On the target's rim, a phenylalanine in a loop near the end of the chain offered a broad, greasy face, and both antibody chains leaned against it. It belonged to a CRAL-TRIO domain-containing protein from Archaea, and the sequence used here may be one domain of a larger protein.

Target sequence: MIPPINVLFMGSGAVPQIVWAMKVRKERRQQLVDYIEEVGSRYPEGCPLLLLYDFIFMWHLSTRWLYDMLAQLRYERVVVCPRPFHYIVVRKGV

The binder was an antibody Fv, a heavy and a light variable domain, numbered sequentially along each chain.

Starting design: VH: QVQLVQSGAEVKKPGSSVKVSCKASGGSSDWRLGAISWVRQAPGQGLEWMGGIFLISGRANYAQKFQGRVTITADESTSTAYMELSSLRSEDTAVYYCARAEESLEFPVWGQGTTVTVSS VL: DIQMTQSPSSVSTSVGDRVTITCRASQDIYTMLAWYQQKPGKAPKLLIYDASTLESGVPSRFSGSGSGTDFTLTISTLQPEDFATYYCQQDFDLTLTFGGGTKVDIK

Here is the predicted structure of the unmutated complex.
Amino acid sequence: MIPPINVLFMGSGAVPQIVWAMKVRKERRQQLVDYIEEVGSRYPEGCPLLLLYDFIFMWHLSTRWLYDMLAQLRYERVVVCPRPFHYIVVRKGV
Amino acid sequence: QVQLVQSGAEVKKPGSSVKVSCKASGGSSDWRLGAISWVRQAPGQGLEWMGGIFLISGRANYAQKFQGRVTITADESTSTAYMELSSLRSEDTAVYYCARAEESLEFPVWGQGTTVTVSS
Amino acid sequence: DIQMTQSPSSVSTSVGDRVTITCRASQDIYTMLAWYQQKPGKAPKLLIYDASTLESGVPSRFSGSGSGTDFTLTISTLQPEDFATYYCQQDFDLTLTFGGGTKVDIK
Repeated sequence: MIPPINVLFMGSGAVPQIVWAMKVRKERRQQLVDYIEEVGSRYPEGCPLLLLYDFIFMWHLSTRWLYDMLAQLRYERVVVCPRPFHYIVVRKGV
Repeated sequence: QVQLVQSGAEVKKPGSSVKVSCKASGGSSDWRLGAISWVRQAPGQGLEWMGGIFLISGRANYAQKFQGRVTITADESTSTAYMELSSLRSEDTAVYYCARAEESLEFPVWGQGTTVTVSS
Repeated sequence: DIQMTQSPSSVSTSVGDRVTITCRASQDIYTMLAWYQQKPGKAPKLLIYDASTLESGVPSRFSGSGSGTDFTLTISTLQPEDFATYYCQQDFDLTLTFGGGTKVDIK
């Protein structure tokens, strides 16, 4: 499942437009985490890197952004890489 | 264990189009958990990536050289990917391969190749 | 696009020799590099991925090393079935590219 644009509006009911806009900018990292968790729950070995390439292609993000973000998420122990090219969310980050 | 079987050889005239199929069979993996790339090789030449498609999103990416001439599609119901190359020239005479990736964009599984000959 | 420069373009060698093939990327690709072997009339065969990890079933005489921009494929003791053309491929960028190939021929 590819996350649709409406994922960016999930928490935006009564939220002011400025706070909503800041939340959207802040949420690219969280959108990646949510994607890994959603996809990873369907695959016992974790979310394959291939699907993360599909994610960044869909959102026009760079591969360097992806690698930097995965490194940060692993350092913060939000994501683990239990075998090469596979990622699992173990703790939702801030 | 996954096998890719491509459509047969084709002889085409300059200016026409060719559409090559790549059918996946066997294996136990979800067909959509993967990507298909198309790679060609002119006689005596190296491997040239033309483009590929992410099967879960259906999005295709193309090499700049083939911009506007190549279209890559997939049909989940038949586990078949397609590559169509238009406005054929004699330089397009080559063997066309499909290849499947599942974990990253390296290709452990390749089709047998489809020879396309463009002659006047 | 990331250019992959492969050298040498060909090498004449003998069974039992050590063969070294290099591949240079035009930018840092970390370890996102694969090596393929191709024999005439056949599809390429994946040998090595992630710069140094052997694909299942590939003989241990093949090895890969490198990271960043400079990568090496080594055949420690060339066998008769190893006469082929070898290609590197980067898979760091979504626009994939291959090196120009190295033909390993009998001397």

That phenylalanine was F85. Its loop also carried R83, a positive charge, and H86. Beside it, target helices presented a largely greasy surface, including L49, L50, L51, Y53, F57 and Y67, broken by the acidic D54 and the basic R64. In the starting design, the heavy chain covered L49 to M58 and reached the F85 loop, while the light chain covered Y53, T63, R64, Y67 and another side of F85.

All structures and all outcomes below, whether gains, losses or ties, were computed and not measured. Each trial altered the best design so far, called the baseline.

**Trial 1: heavy R59I**

Heavy R59, in CDR-H2, lay against target F57 and M58. The mutation replaced this long, positively charged side chain with a shorter, greasy one. In terms of binding the target, R59I presumably made the binder inferior to the baseline, which stayed as it was. I59 still touched F57 and M58, but the backbone of heavy S57 lost its hydrogen bond to target D54. Since the greasy contacts survived, the missing positive charge was a likely part of the cost.

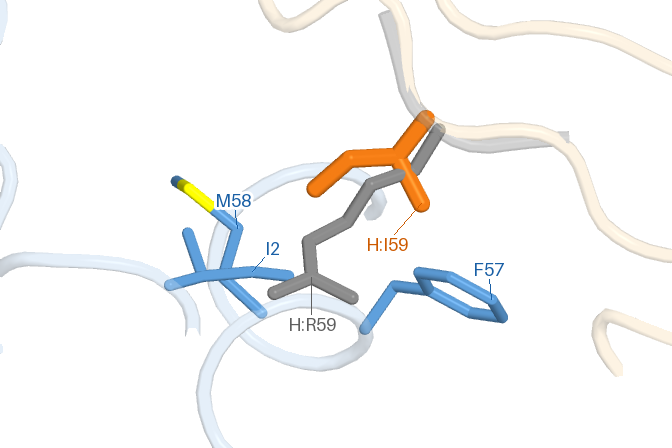
Heavy R59I, with the old side chain in gray, the new one in orange and target residues I2, F57 and M58 in blue. Dashes in these pictures mark polar contacts in a single prediction; only those that persist from model to model count as bonds in the text.

**Trial 2: light F92W**

Light F92, in CDR-L3, rested on target T63, R64 and Y67. The mutation exchanged one aromatic ring for a larger one. It was F92W that was being evaluated, and the resulting binder was predicted to be a tighter binder of the target than the baseline. W92 was carried forward. It kept all three neighbors, and its backbone gained a hydrogen bond to T63. The broader aromatic surface probably suited this patch.

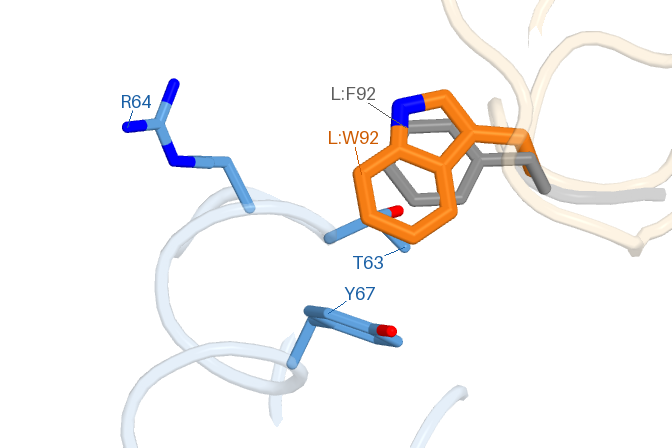
Light F92W near target T63, R64 and Y67, with the old binder laid onto the new pose.

**Trial 3: light M32K**

Light M32, in CDR-L1, touched target Y53 in the baseline. The mutation put a positively charged lysine in place of a greasy methionine. Introducing M32K gave a predicted improvement in binding, and K32 joined the baseline. Yet the lysine only came near L49, Y53, Y67 and F85 without settling firmly on any of them, and light Y30 lost its contact with Y67. The contacts do not explain this gain.

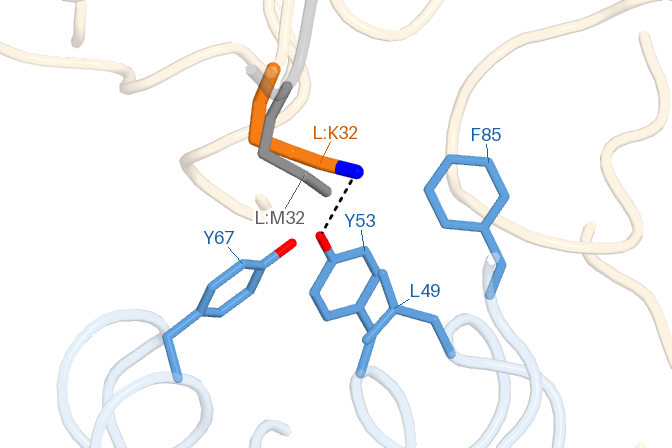
Light M32K beside target L49, Y53, Y67 and F85.

**Trial 4: heavy S104A**

Heavy S104, in CDR-H3, sat close to target L49, L50 and Y53 in the baseline but made no firm contact with them. The mutation removed only its hydroxyl group. In terms of binding the target, S104A presumably made the binder on par with the baseline, which was kept. A104 occupied the same surroundings in the same loose way. The hydroxyl had no modelled partner on the target, so its loss probably mattered little.

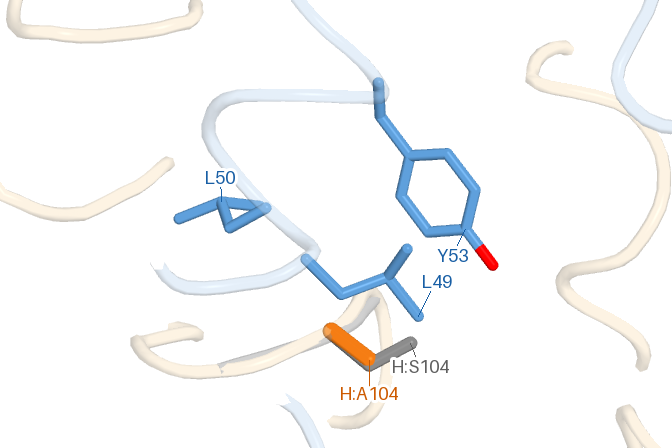
Heavy S104A near target L49, L50 and Y53, with the old binder laid onto the new pose.

**Trial 5: light Y30W**

Light Y30, in CDR-L1, hydrogen-bonded to target R64. The mutation substituted a larger aromatic residue that lacks tyrosine's hydroxyl. It was Y30W that was being evaluated, and the resulting binder was predicted to be as tight a binder of the target as the baseline. The baseline did not change. W30 gave up the bond to R64 and lay against Y67 instead. Nearby, light W92 gained a backbone hydrogen bond to Y67 but lost its contact with T63. The likely reading is an even trade of a polar contact for an aromatic one.

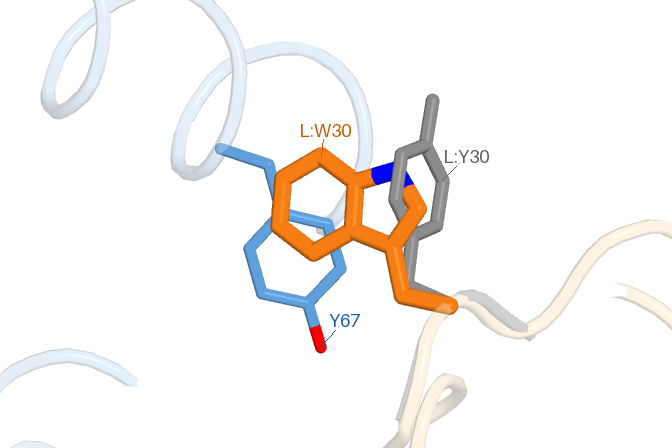
Light Y30W next to target Y67, with the old binder laid onto the new pose.

**Trial 6: light L96G**

Light L96, in CDR-L3, had no lasting contact with the target. The mutation removed its whole side chain. Introducing L96G brought a predicted decline in binding, so L96 remained in the baseline. G96 did not touch the target either, but light L94, in the same loop, lost its contact with target I56, while light K32 settled on Y67. Glycine makes a backbone more flexible, so a less well-held loop may have been the reason.

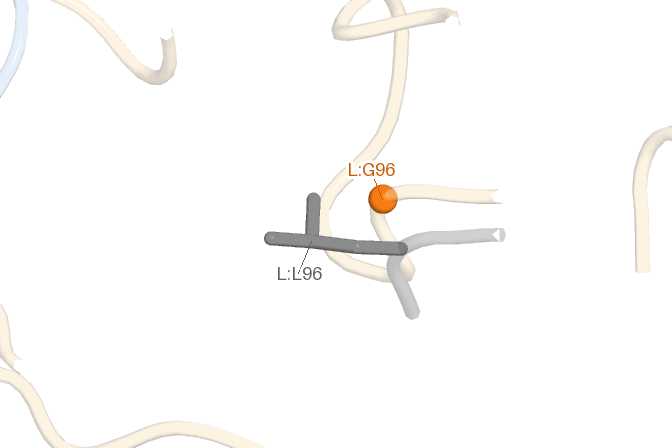
Light L96G, where no target residue is close enough to be drawn.

**Trial 7: heavy L33R**

Heavy L33, in CDR-H1, was in contact with target Y43 and L51. The mutation brought in a long, positively charged side chain. In terms of binding the target, L33R presumably left the binder on par with the baseline, which was retained. R33 still touched Y43, but it exchanged L51 for P48 and formed a hydrogen bond to H86. The new polar contact probably made up for the greasy one that was lost.

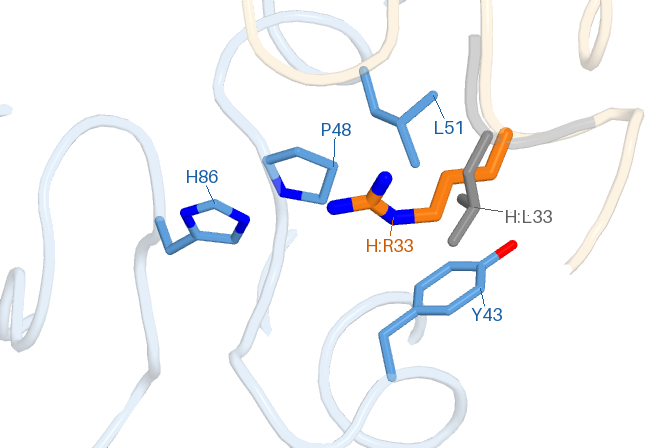
Heavy L33R among target Y43, P48, L51 and H86.

**Trial 8: heavy S57N**

Heavy S57, in CDR-H2, held target D54 twice, with one hydrogen bond from its backbone and another from its side chain. The mutation kept a polar side chain but made it larger. It was S57N that was being evaluated, and the resulting binder was predicted to be a looser binder of the target than the baseline. S57 therefore stayed. N57 kept the side-chain bond and lost the backbone one. Heavy R59 gained a salt bridge with D54, but light Y30 lost its bond to R64 and light L94 its contact with I56. Asparagine's extra size may have suited this spot less well.

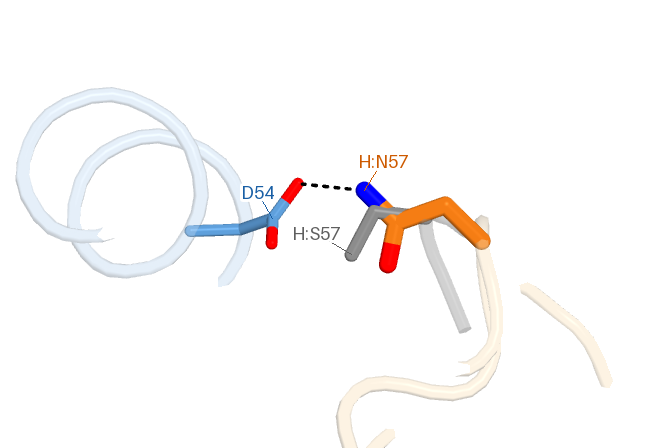
Heavy S57N facing target D54.

**Trial 9: heavy A60T**

Heavy A60, in CDR-H2, came near target F57 without a firm contact. The mutation added a little bulk and a hydroxyl. Introducing A60T produced no predicted shift in binding, and the baseline was unchanged. T60 stayed just as loosely placed near F57, while heavy R59 gained a salt bridge with D54. With so little contact at position 60, a modest change there probably had little to act on.

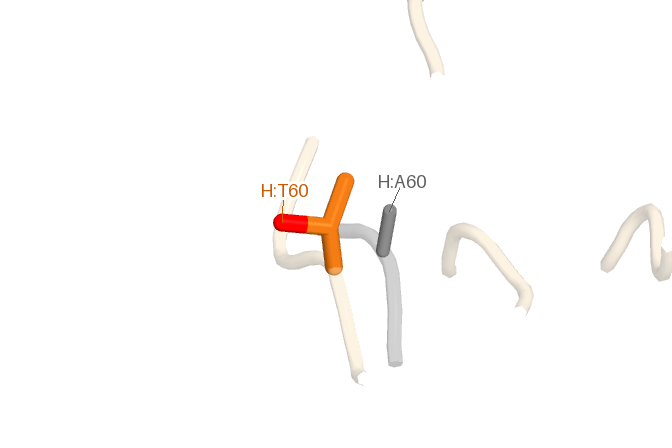
Heavy A60T, where no target residue is close enough to be drawn.

**Trial 10: heavy A35S with heavy E106F**

Two mutations were made together. Heavy A35, in CDR-H1, lay against target L50, and the first mutation gave it a hydroxyl. Heavy E106, in CDR-H3, had no lasting contact with the target, and the second replaced its negative charge with an aromatic ring. In terms of binding the target, the pair presumably made the binder superior to the baseline, and both S35 and F106 were carried forward. S35 only came near L50, whereas F106 lay against F85. Light Y30 also gained contact with Y67, and the backbone of light W92 a hydrogen bond to Y53. The new contact between aromatic rings at F85 is a plausible contributor, but the two mutations were not tested apart.

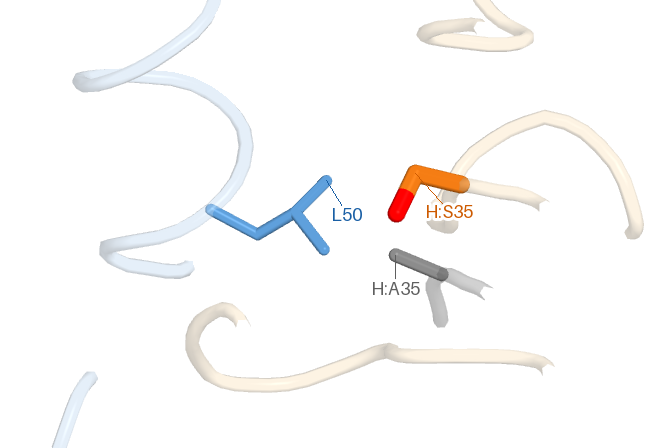
Heavy A35S, one of the two mutations in this trial, near target L50.

**Trial 11: heavy S104E**

In the new baseline, heavy S104 touched target F85. The mutation replaced this small side chain with a longer, negatively charged one. It was S104E that was being evaluated, and the resulting binder was predicted to be a far looser binder of the target than the baseline. S104 was kept. E104 still touched F85, but the neighboring heavy E103 left F85 for P48 and H86, forming a hydrogen bond to the latter. Light K32 gained contact with F85, while heavy D30 lost both its hydrogen bond to Y43 and its contact with that ring. A negative charge probably fitted poorly in such greasy surroundings.

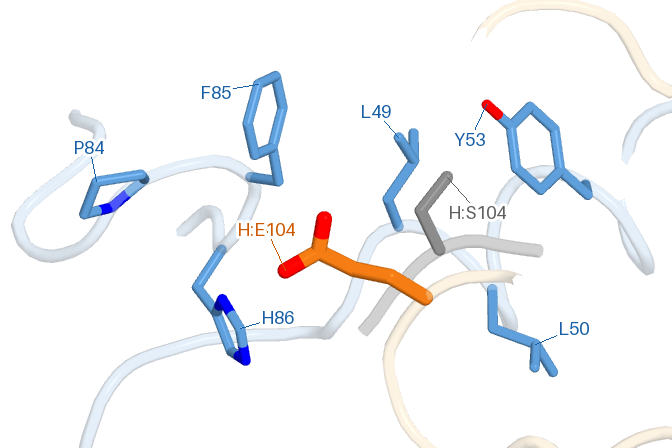
Heavy S104E close to target L49, L50, Y53, P84, F85 and H86.

**Trial 12: heavy A60F with light W92N**

Again two mutations came together. Heavy A60 still sat loosely near target F57, and the first mutation gave it a large aromatic ring. Light W92 lay against T63 and Y67, with backbone hydrogen bonds to Y53 and T63, and the second replaced it with a small polar residue. Introducing the pair gave a predicted decline in binding, and neither mutation was kept. F60 came no closer to F57 than alanine had. N92 kept only the backbone bond to T63. Light L94 lost I56, while heavy R59 gained a salt bridge with D54 and light K32 a contact with Y67. Losing the aromatic ring at light 92 is the likelier cause, though the pair leaves this unproven.

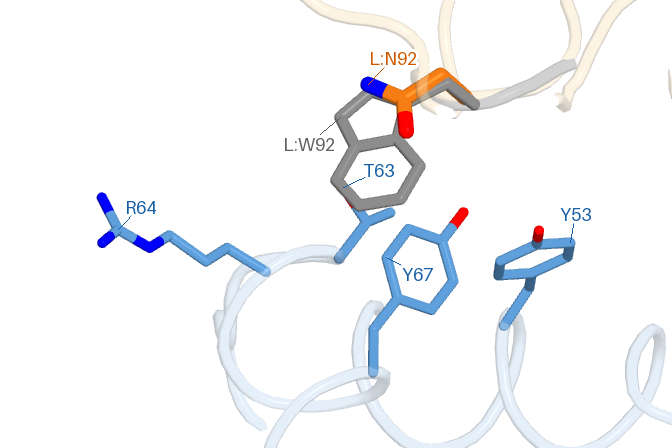
Light W92N, one of the two mutations in this trial, near target Y53, T63, R64 and Y67.

**Trial 13: light K32R**

Light K32 hovered near target L49, Y53 and F85. The mutation kept its positive charge but gave it a larger, flatter end group. In terms of binding the target, K32R presumably made the binder inferior to the baseline, so the lysine remained. This happened even though R32 formed a hydrogen bond to Y67 and rested on its ring. Light D91 gained contact with Y53, and the backbone of heavy S57 bonded to D54. Against that, heavy D30 lost contact with Y43, and heavy E103 and S104 both lost F85. The bulkier arginine may have cost the heavy chain more than it gained locally.

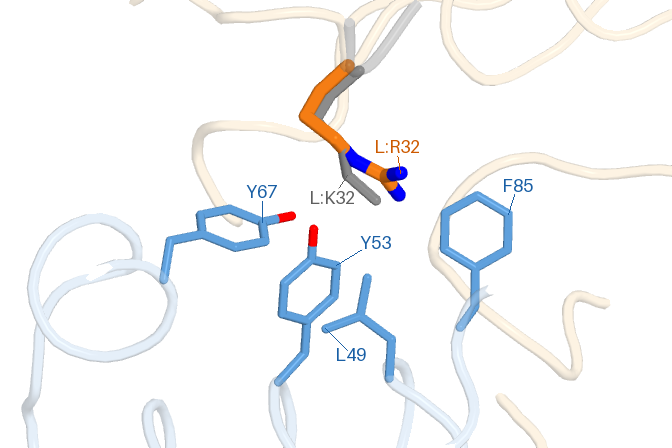
Light K32R beside target L49, Y53, Y67 and F85.

**Trial 14: heavy L33F with heavy R59Y**

Both mutations introduced aromatic rings into the heavy chain. L33 touched target Y43 and L51, and R59 touched F57 and M58. It was this pair that was being evaluated, and the resulting binder was predicted to be far looser than the baseline, which stood. F33 kept Y43 but exchanged L51 for F9, and Y59 held on to F57 and M58. Heavy D30 lost its hydrogen bond to Y43 and its contact there, and light Y30 lost its bond to R64. A few contacts appeared elsewhere, including one from light L94 to T63. The rigid bulk of F33 may have disturbed its surroundings, but the loss cannot be divided between the two mutations.

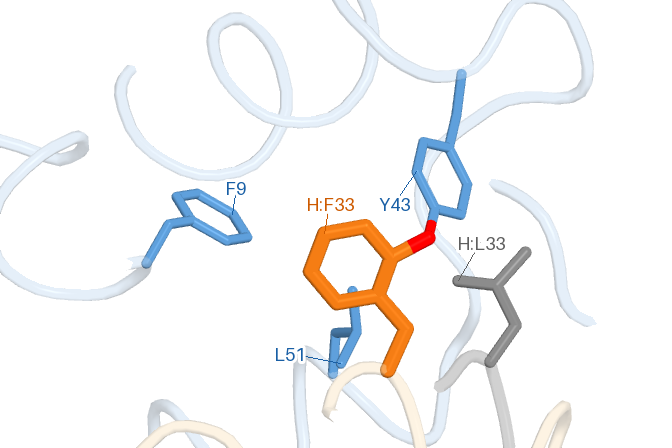
Heavy L33F, one of the two mutations in this trial, near target F9, Y43 and L51.

**Trial 15: heavy E103M**

Heavy E103, in CDR-H3, formed a salt bridge with target R83, touched F85 and H86, and made backbone hydrogen bonds with the backbones of L49 and L50. The mutation removed the charge but kept a side chain of similar length. Introducing E103M brought no predicted shift in binding, and E103 stayed in the baseline. M103 lost the salt bridge and kept everything else. The greasy methionine probably compensated for the lost charge by suiting F85.

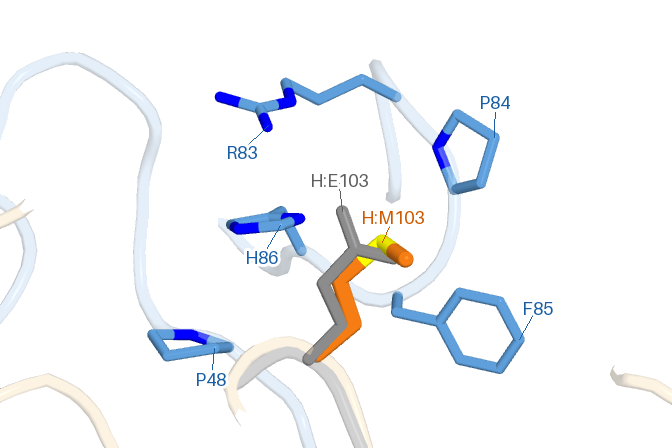
Heavy E103M near target P48, R83, P84, F85 and H86.

**Trial 16: heavy S35R with light Y30D**

Heavy S35 sat loosely near target L50, and the first mutation made it long and positively charged. Light Y30 hydrogen-bonded to R64 and lay against R64 and Y67, and the second made it short and negatively charged. In terms of binding the target, the pair presumably made the binder on par with the baseline, and neither mutation was adopted. R35 was no closer to L50, and light D30 had no lasting contact. Heavy F54 and L105 both lost L50, and heavy D30 lost contact with Y43. In exchange, light K32 touched Y67, and the backbones of heavy S57 and light W92 bonded to D54 and Y67. These gains may have offset the losses, but the pair hides what each mutation did alone.

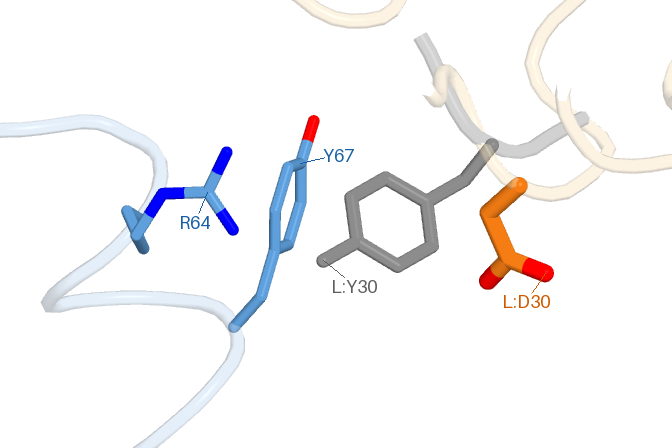
Light Y30D, one of the two mutations in this trial, near target R64 and Y67.

**Trial 17: heavy I56V**

Heavy I56, in CDR-H2, rested on target L51. The mutation trimmed it slightly and kept it greasy. It was I56V that was being evaluated, and the resulting binder was predicted to be as tight a binder of the target as the baseline, so I56 stayed. V56 still touched L51, and the backbone of heavy S57 gained a hydrogen bond to D54. The two side chains are so alike that a tie is unsurprising.

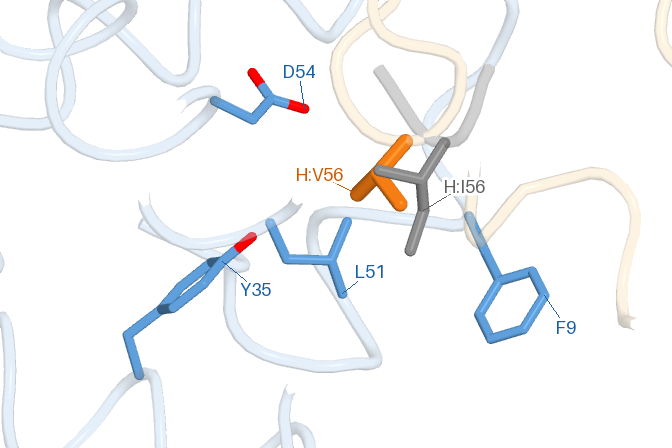
Heavy I56V near target F9, Y35, L51 and D54.

**The best design and what the target wants**

The best design was the baseline left by trial 10, carrying light F92W and M32K and heavy A35S and E106F. It was predicted to bind far better than the starting design.

Final design: VH: QVQLVQSGAEVKKPGSSVKVSCKASGGSSDWRLGSISWVRQAPGQGLEWMGGIFLISGRANYAQKFQGRVTITADESTSTAYMELSSLRSEDTAVYYCARAEESLFFPVWGQGTTVTVSS VL: DIQMTQSPSSVSTSVGDRVTITCRASQDIYTKLAWYQQKPGKAPKLLIYDASTLESGVPSRFSGSGSGTDFTLTISTLQPEDFATYYCQQDWDLTLTFGGGTKVDIK

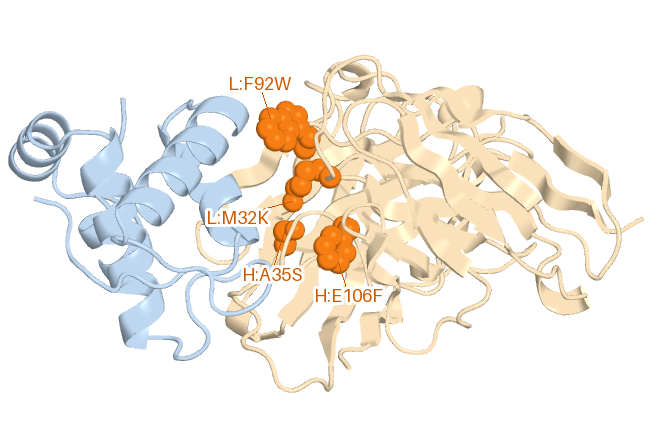
The whole final complex, with the target in pale blue, the binder in pale orange and the side chains that differ from the start as orange spheres.

On the light chain, the predictions favor a large aromatic residue at position 92, against T63 and Y67. Tryptophan outdid phenylalanine, and asparagine fared worse, though only alongside another mutation. Position 32 favors lysine over both methionine and arginine, for reasons the contacts do not show. Leucine at 96 is worth keeping even though it does not touch the target. Position 30 seems tolerant: tryptophan matched tyrosine, as did aspartate within a pair.

On the heavy chain, position 104 should stay small and uncharged, since alanine matched serine and glutamate was far worse. Serine at 57, facing D54, is favored over asparagine. Arginine at 59 is favored over isoleucine, and tyrosine there belonged to a pair that did badly. Position 33 accepts leucine or arginine, while phenylalanine is suspect from that same pair. Position 103 accepts glutamate or methionine, both of which kept the backbone bonds to L49 and L50, and position 56 accepts isoleucine or valine. Phenylalanine at 106, against F85, looks promising, but its benefit was never separated from that of serine at 35.

Above all, the predictions favor greasy and aromatic surface against the helices and F85, with polar groups kept for partners such as D54 and R64. They advise against adding a negative charge beside F85, and against counting a new contact as a gain in itself: light K32R gained a hydrogen bond and was still predicted to bind less well.